Designing a nanobody against a mycobacterial glycoside hydrolase

A lysine next to a tryptophan on a helix is the landmark of this site on a glycoside hydrolase from Mycolicibacterium agri. The binder is a nanobody, and numbering runs sequentially along each chain. Nothing here is measured: the structures are predicted, and each effect on binding is a computed judgment of the modelled interface.

Target sequence: MQVDTILAARAVSAAFPEILDIGGVRSDPLKWHPHGLAIDVMIPNARSEEGKALGDSVLAYVLANAERFGVVHAIWRQTIYRPDGSKRVMKSRGSDTANHYDHVHVATKGGGYPSEGQTFLR

Starting design and first running best: QVQLVESGGGLVQSGDSLRLSCTASGRISSFDNMGWYRQAPGKRRELVADINSNGKLKYADSVKGRFTISRDNTKDTVYLQMNSLKPEDTAVYYCNADNLDDERSYWGKGTQVTVSS

Here is the predicted structure of the unmutated complex.
């Protein structure tokens, strides 16, 4: 993962102990995950009221820290959010996972790849 | 099918300017973002500049103040003005566009920029 994406992942993990799984680099027709520009913050029991509230809190956190993490957008519950406060409802892709109902997707500008031994001070 | 075609690369001297163009075969207003990535020899592809559908600009720290991204919706074209070029700017430059609803990133074939000292 690129440096901004690593910072976002570590910060979310520290701030939300309920989060047990954060996905990173994977194959995708979109550039974000393959190029180390995105994470998937998996939300436990995401369809429950508790899960929805947790996902909403994760979303708010990453948007509030968007400059620090280099966030360009986040996707939660079929809605894309941008740091400028704008949002739009996305076209349905036919499943909960494809529509981001089970995770919060966070995309960053990347900031380049860490060198060996690089320390992240955030 | 969306196609992105870059032009304007070349060999230049340190301190020179170049202007890259990227023309889309479809409407650029339909993309959530468009921009430029670069890949230097032995490195992975990294952001140079991006413009989103709301007009918000993003730049890599290494190019801020030297490079300017712009777009012309009437020509379905995105530009990268590169000033004060340095040898470390040497790379293949790729045009990129995303359609998040279609879950698709589009890439041009790339254009070589070489900056000699």
């Amino acid at each position: 993962m690129q440096v901004d994406t690593i910072l976002a992942a570590r910060a979310v993990s520290a701030a939300f102990p309920e989060i047990l799984d954060i996905g990173g680099v994977r194959s995708d027709p979109l550039k974000w995950h393959p190029h180390g520009l995105a994470i998937d913050v998996m939300i436990p029991n995401a369809r429950s009221e508790e899960g929805k509230a947790l996902g909403d809190s994760v979303l708010a956190y990453v948007l509030a820290n968007a400059e620090r993490f280099g966030v360009v957008h986040a996707i939660w519950r079929q809605t894309i959010y941008r740091p400028d406060g704008s949002k739009r409802v996305m076209k349905s892709r036919g499943s909960d996972t494809a529509n981001h109902y089970d995770h919060v997707h966070v995309a960053t500008k990347g900031g380049g790849y860490p060198s060996e031994g690089q320390t992240f001070l955030r | 099918q969306v196609q992105l075609v870059e032009s304007g690369g070349g060999l230049v001297q340190s301190g020179d300017s170049l202007r890259l163009s990227c023309t889309a075969s479809g409407r650029i207003s339909s993309f959530d973002n468009m921009g430029w990535y670069r890949q230097a020899p032995g490195k992975r592809r990294e952001l140079v500049a991006d413009i989103n559908s709301n007009g918000k600009l993003k730049y890599a720290d290494s190019v801020k103040g030297r490079f300017t991204i712009s777009r012309d919706n009437t020509k379905d074209t995105v530009y990268l003005q590169m000033n004060s070029l340095k040898p470390e700017d040497t790379a293949v430059y790729y045009c990129n566009a995303d359609n998040l609803d279609d879950e698709r990133s589009y890439w041009g074939k790339g254009t070589q920029v070489t900056v000699s000292s």

1. Binder Asn54, in CDR2, hydrogen-bonds to target Asp84 and Ser86, while Arg104, in CDR3, grazes target Pro29 and Leu30. What does N54E/R104I do? Result: The mutant is expected to hurt, so the starting design stays. Glu54 keeps the Ser86 bond and forms a salt bridge with target Arg82, but lies near the like-charged Asp84. Ile104 remains marginal, and binder Asp98 loses its packing against target Trp32. Repulsion may contribute, though neither change is tested alone.

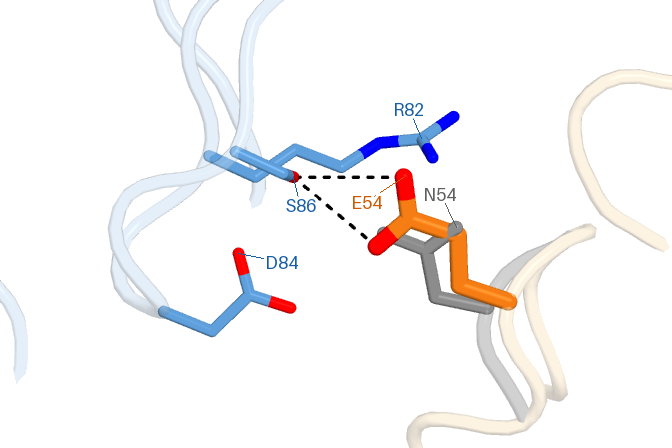
N54E beside target Arg82, Asp84 and Ser86, with the old side chain gray, the new one orange and target residues blue. Here and below, any dashes link polar atoms that lie close in one sampled model; the description keeps to bonds found in a majority of the models.

2. Binder Ser53, in CDR2, hydrogen-bonds to target Arg82. Ser105, in CDR3, rests against target Leu30 and Lys31 and bonds to the backbones of Pro29 and Lys31. How does S53R/S105Y fare? Result: It is strongly disfavored by the calculation and dropped. No reliable binding arrangement emerges. Arginine might repel Arg82, or tyrosine might crowd the target backbone.

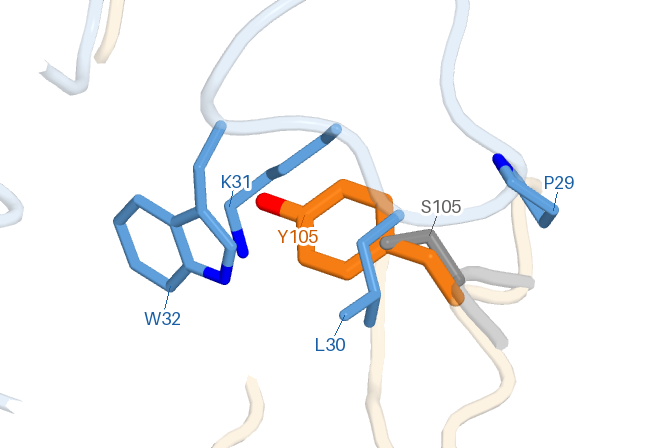
S105Y laid onto the earlier design's pose, with target Pro29, Leu30, Lys31 and Trp32.

3. Binder Asn33, in CDR1, brushes target Lys31 and Trp32, and Asn54 bonds to target Asp84 and Ser86. What follows from N33F/N54W? Result: The pair is predicted to diminish binding greatly and is not kept. The nanobody cannot be placed with confidence, perhaps because one or both rings are too bulky.

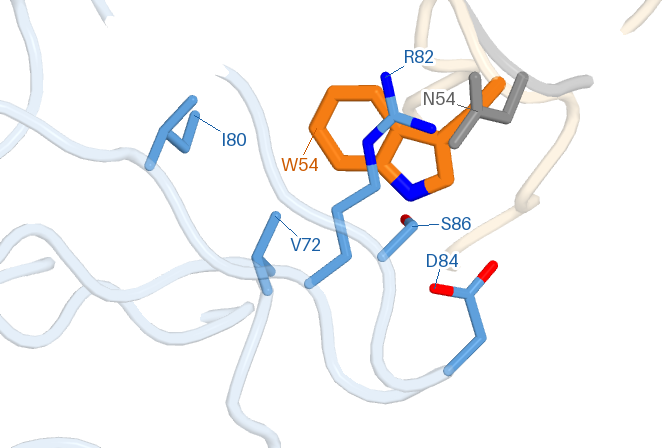
N54W with target Arg82, Asp84 and Ser86.

4. Binder Arg104 only skims target Pro29 and Leu30. What happens with R104Y? Result: The mutant is inferior by the score and set aside. Tyr104 lies against target Leu30 and Arg93, and the nanobody shifts. New polar contacts form with target Lys31, Arg82 and Lys109, but binder Asp32 releases target Arg82 and Arg88, and binder Asn52 also leaves Arg82. The shift seems to cost more than it gains.

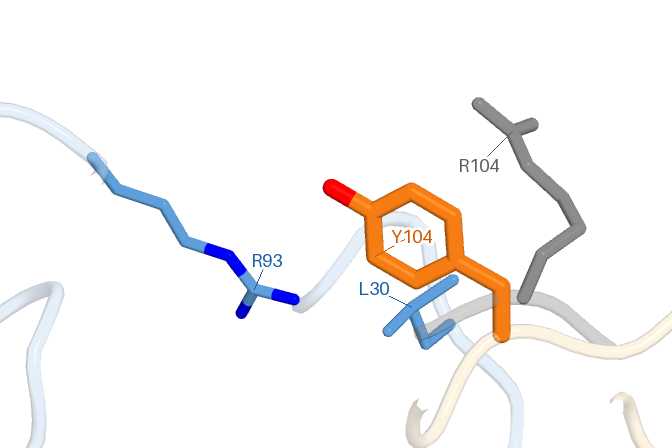
R104Y with target Leu30 and Arg93, the old binder laid onto the new pose.

5. Binder Asp102, in CDR3, forms a salt bridge with target Lys91. What does lengthening it with D102E do? Result: The change is predicted to be beneficial and enters the running best. Glu102 has no persistent contact with the target, so the contacts do not explain the gain.

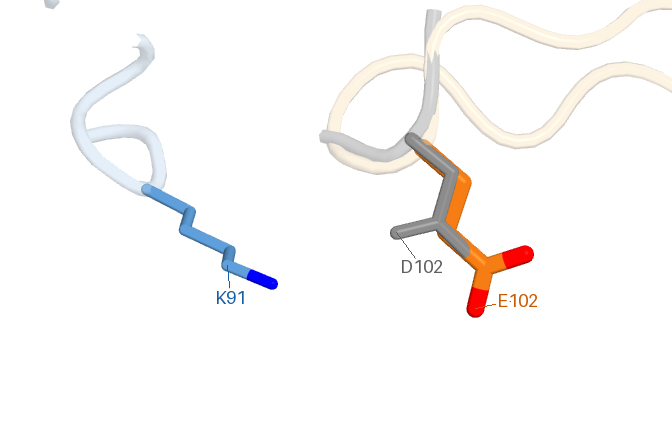
D102E with target Lys91.

6. Binder Asn96, at the base of CDR3, touches and hydrogen-bonds to target Lys31. How does the longer amide of N96Q compare? Result: It is expected to hurt badly and is discarded. Gln96 keeps those contacts, and its neighbors add others to Lys31, but binder Arg45 leaves target His35 and binder Glu46 leaves target Gly112 and Tyr113. The extra length may unseat the framework.

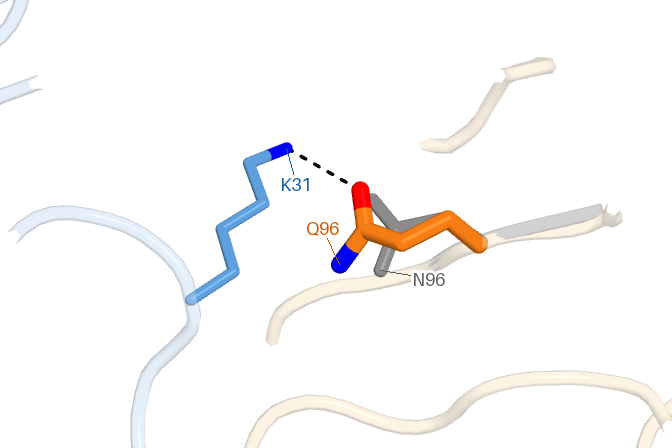
N96Q with target Lys31.

7. In the running best, binder Asn33 lightly contacts target Trp32, Val72 and His73. What is the effect of N33V? Result: The calculation disfavors it, and Asn33 stays. Val33 merely brushes target Lys31 and Trp32, and such faint contacts offer no clear explanation.

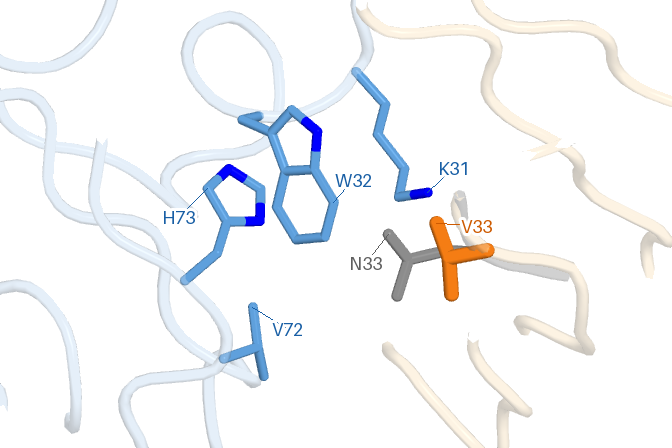
N33V with target Lys31, Trp32, Val72 and His73.

8. Binder Ser105 lies along target Leu30 and Lys31 and shares a backbone hydrogen bond with target Pro29. How does an acid fare here, in S105D? Result: The mutant is predicted to be deleterious and is dropped. Asp105 gains a salt bridge with Lys31, but the Pro29 bond disappears, as does packing of binder Tyr37 on target Leu37 and binder Asp98 on Leu30. A close backbone fit probably matters more than the added charge.

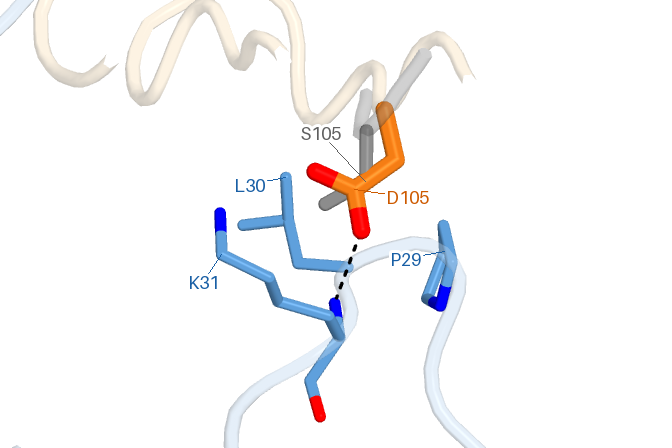
S105D with target Pro29, Leu30 and Lys31.

9. Binder Asn96 presents its amide to target Lys31. What if N96W puts an indole there? Result: Predicted binding is sharply diminished, and the change is rejected. The complex has no dependable arrangement. Together with N96Q, this suggests little spare room beside the lysine.

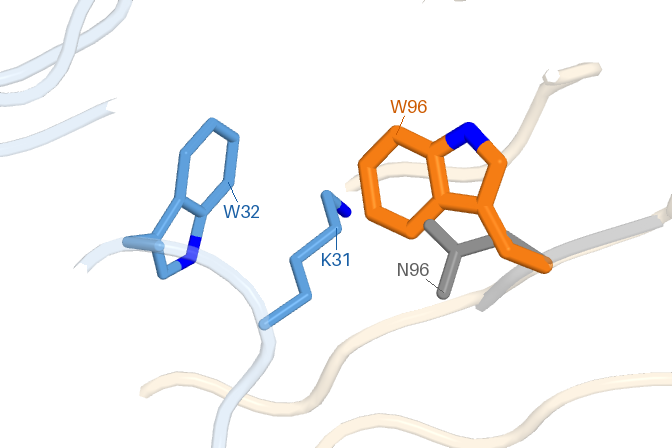
N96W laid onto the earlier design's pose, with target Lys31 and Trp32.

10. In the binder's CDR2, Ser53 hydrogen-bonds to target Arg82, and Tyr59 just reaches target Lys109. What does S53I/Y59N do? Result: The pair is predicted to be neutral, and the running best stands. Ile53 and Asn59 only graze those partners, while binder Asp32 and Asn52 lose their contacts with Arg82. Those contacts may be dispensable, or their loss offset in some unseen way.

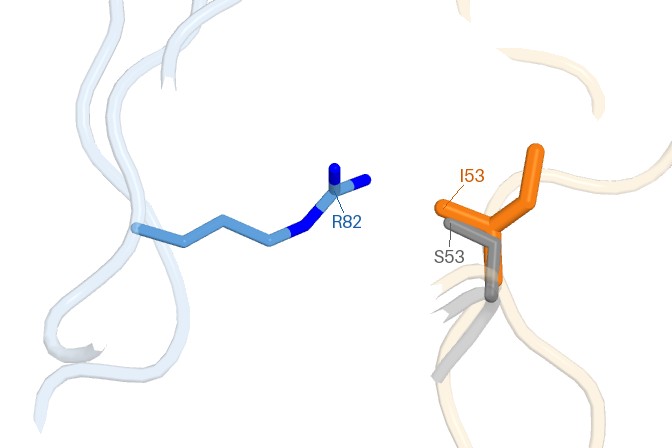
S53I with target Arg82.

11. Binder Asp98, in CDR3, forms a salt bridge with target Lys31, hydrogen-bonds to target Trp32 and nestles against that ring and target Leu30. How does D98W fare? Result: It is far inferior by the score and is not kept. No trustworthy pose is found. Tryptophan removes the charge and adds bulk, and either could be responsible.

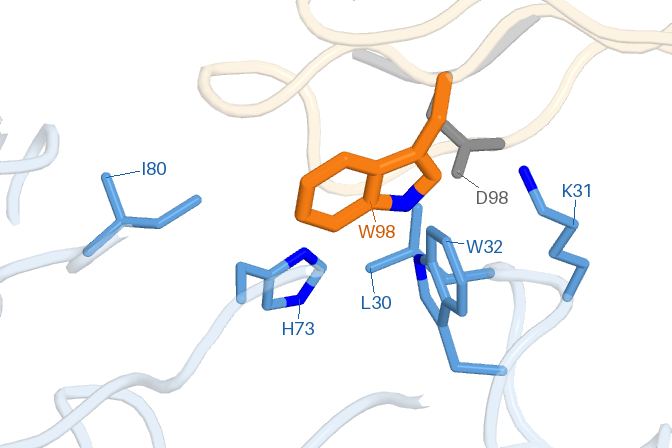
D98W laid onto the earlier design's pose, with target Leu30, Lys31 and Trp32.

12. Binder Glu103, in CDR3, leans on target Arg93 and forms a salt bridge with it. What comes of E103L? Result: The change is expected to hurt, so Glu103 remains. Leu103 contacts target Leu30 and Arg93, and the arginine's hydrogen bond moves from the backbone of binder Leu100 to that of Asp101. Nonpolar packing apparently fails to repay the lost charge pairing.

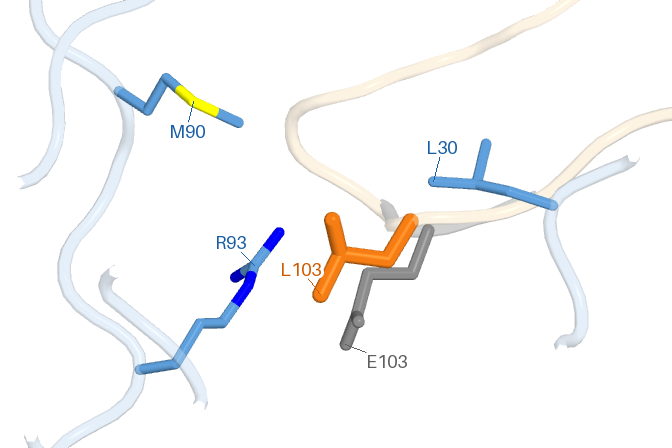
E103L with target Leu30, Met90 and Arg93.

13. Binder Arg104 sits at the fringe of target Pro29 and Leu30. What does trimming it with R104S do? Result: The calculation finds little difference, and the change is not adopted. Ser104 is equally peripheral, while binder Lys56 and Asp98 gain packing against target Asp84 and Lys31, respectively. The arginine probably contributes little to the interface.

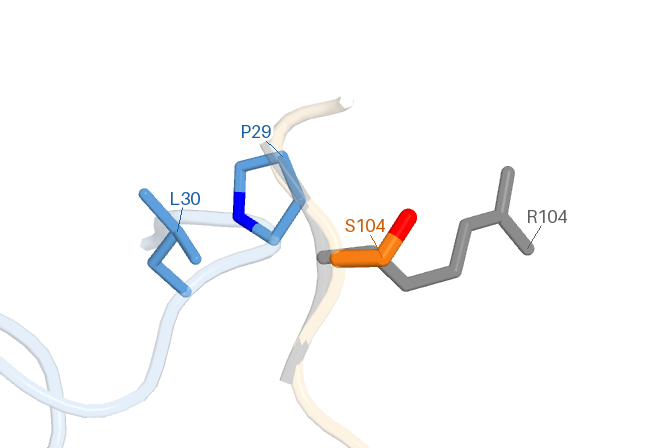
R104S with target Pro29 and Leu30.

14. Binder Asp98 engages target Lys31 and Trp32 through its carboxylate. How does an amide compare, in D98Q? Result: The mutant is predicted to be severely deleterious and is discarded. Its placement on the target is uncertain. Glutamine can still hydrogen-bond, so this and D98W suggest a need for negative charge, short reach or both.

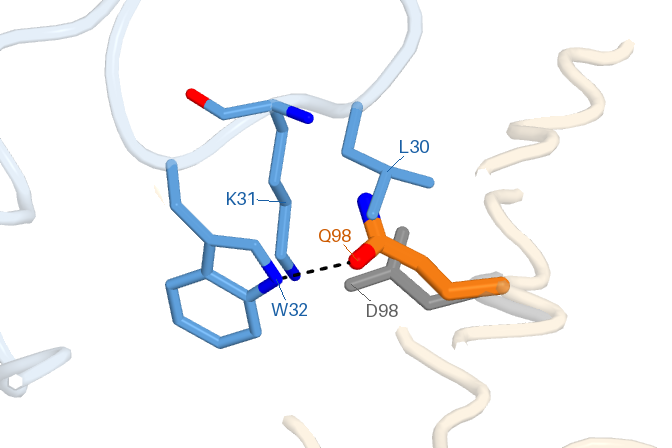
D98Q with target Leu30, Lys31 and Trp32.

15. Binder Asn52, in CDR2, rests against target Arg82. What happens with N52W? Result: It is heavily disfavored by the calculation, and Asn52 stays. Trp52 spreads across target Trp32, Val72, His73 and Arg82, and binder Asn33 gains a bond to target Lys31. However, hydrogen bonds from binder Asp32 to Arg82 and binder Asn54 to target Ser86 break. The ring may wedge the neighboring loops away from the target.

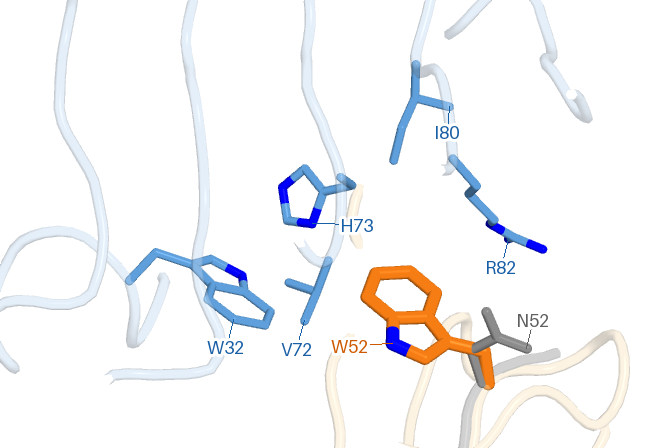
N52W with target Trp32, Val72, His73 and Arg82.

16. Binder Asn96 hydrogen-bonds to target Lys31. Leu100, also in CDR3, touches target Leu30 and bonds through its backbone to target Arg93. What does N96A/L100H do? Result: The pair is predicted to boost binding and joins D102E in the running best. Ala96 still meets Lys31, without the hydrogen bond. His100 keeps leucine's contacts and adds target Ile80 and Met90, although binder Glu46 loses target Tyr113 and binder Asn54 loses target Asp84. Relief of crowding at 96 or fuller packing at 100 could explain the gain, but neither is isolated.

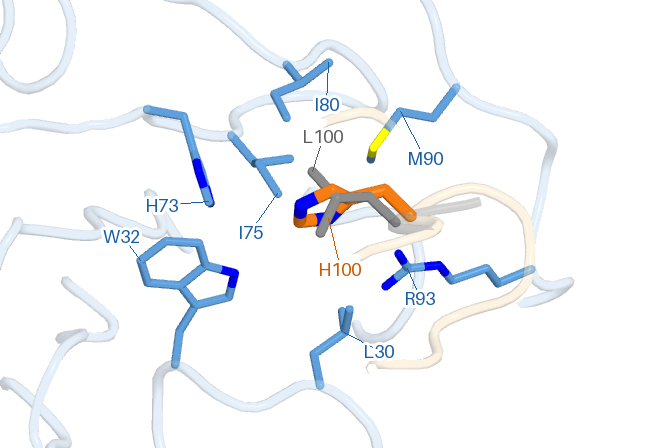
L100H with target Leu30, Ile80, Met90 and Arg93.

17. Binder Lys58, in CDR2, now hydrogen-bonds to the backbone of target Val71. How does K58Y fare? Result: The mutant is superior by the score and is carried forward. Tyr58 gives up that bond to lie against target Val72, and binder Asn54 regains its bond to target Asp84. An aromatic ring plausibly suits the nonpolar valine better than a flexible, charged chain does.

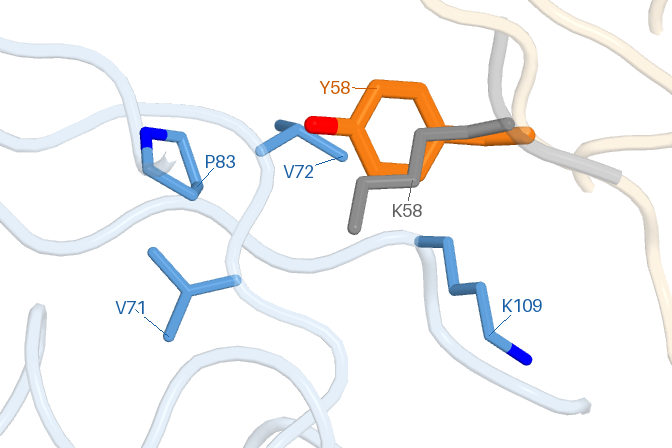
K58Y with target Val71, Val72, Pro83 and Lys109.

The overall best design is K58Y/N96A/L100H/D102E. It is far superior to the start by the score, and its interface is predicted with confidence.

Final sequence: QVQLVESGGGLVQSGDSLRLSCTASGRISSFDNMGWYRQAPGKRRELVADINSNGKLYYADSVKGRFTISRDNTKDTVYLQMNSLKPEDTAVYYCAADNHDEERSYWGKGTQVTVSS

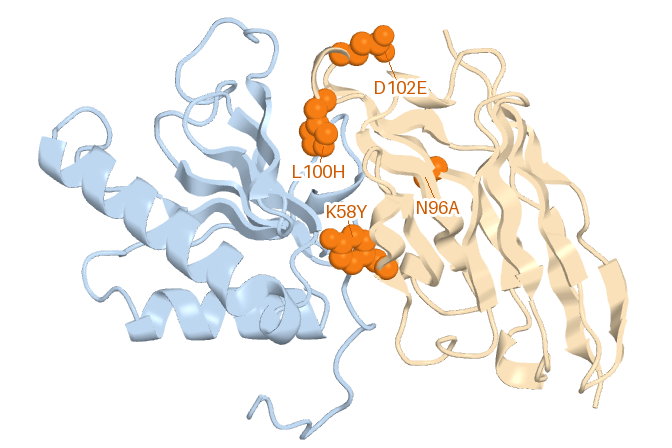
The final complex, with the target pale blue, the binder pale orange and side chains that differ from the start as orange spheres.

The predictions favor a binder built around target Lys31 and Trp32. Binder Asp98 supplies a short acid for both, Ser105 follows the adjacent backbone, and framework Tyr37 and Trp107 flank the lysine. Binder position 96 is best kept small, as alanine or asparagine.

Around this core, the favored binder has tyrosine at 58 against target Val72 and glutamate at 103 opposite target Arg93. Histidine at 100, tested only alongside Ala96, covers a nonpolar patch, and glutamate is preferred to aspartate at 102 for no evident reason. Binder Asp32, Asp61 and Asp101 also pair with basic target residues, though no mutant tests them.

The predictions argue against replacing binder Asp98, enlarging position 96, or placing tryptophan at 52, valine at 33, tyrosine at 104 or aspartate at 105. Glutamate and tryptophan at 54 are suspect, but appear only in paired changes. An added salt bridge or broader packing is a poor guide by itself, because several mutants that gain one also lose contacts elsewhere and are expected to hurt.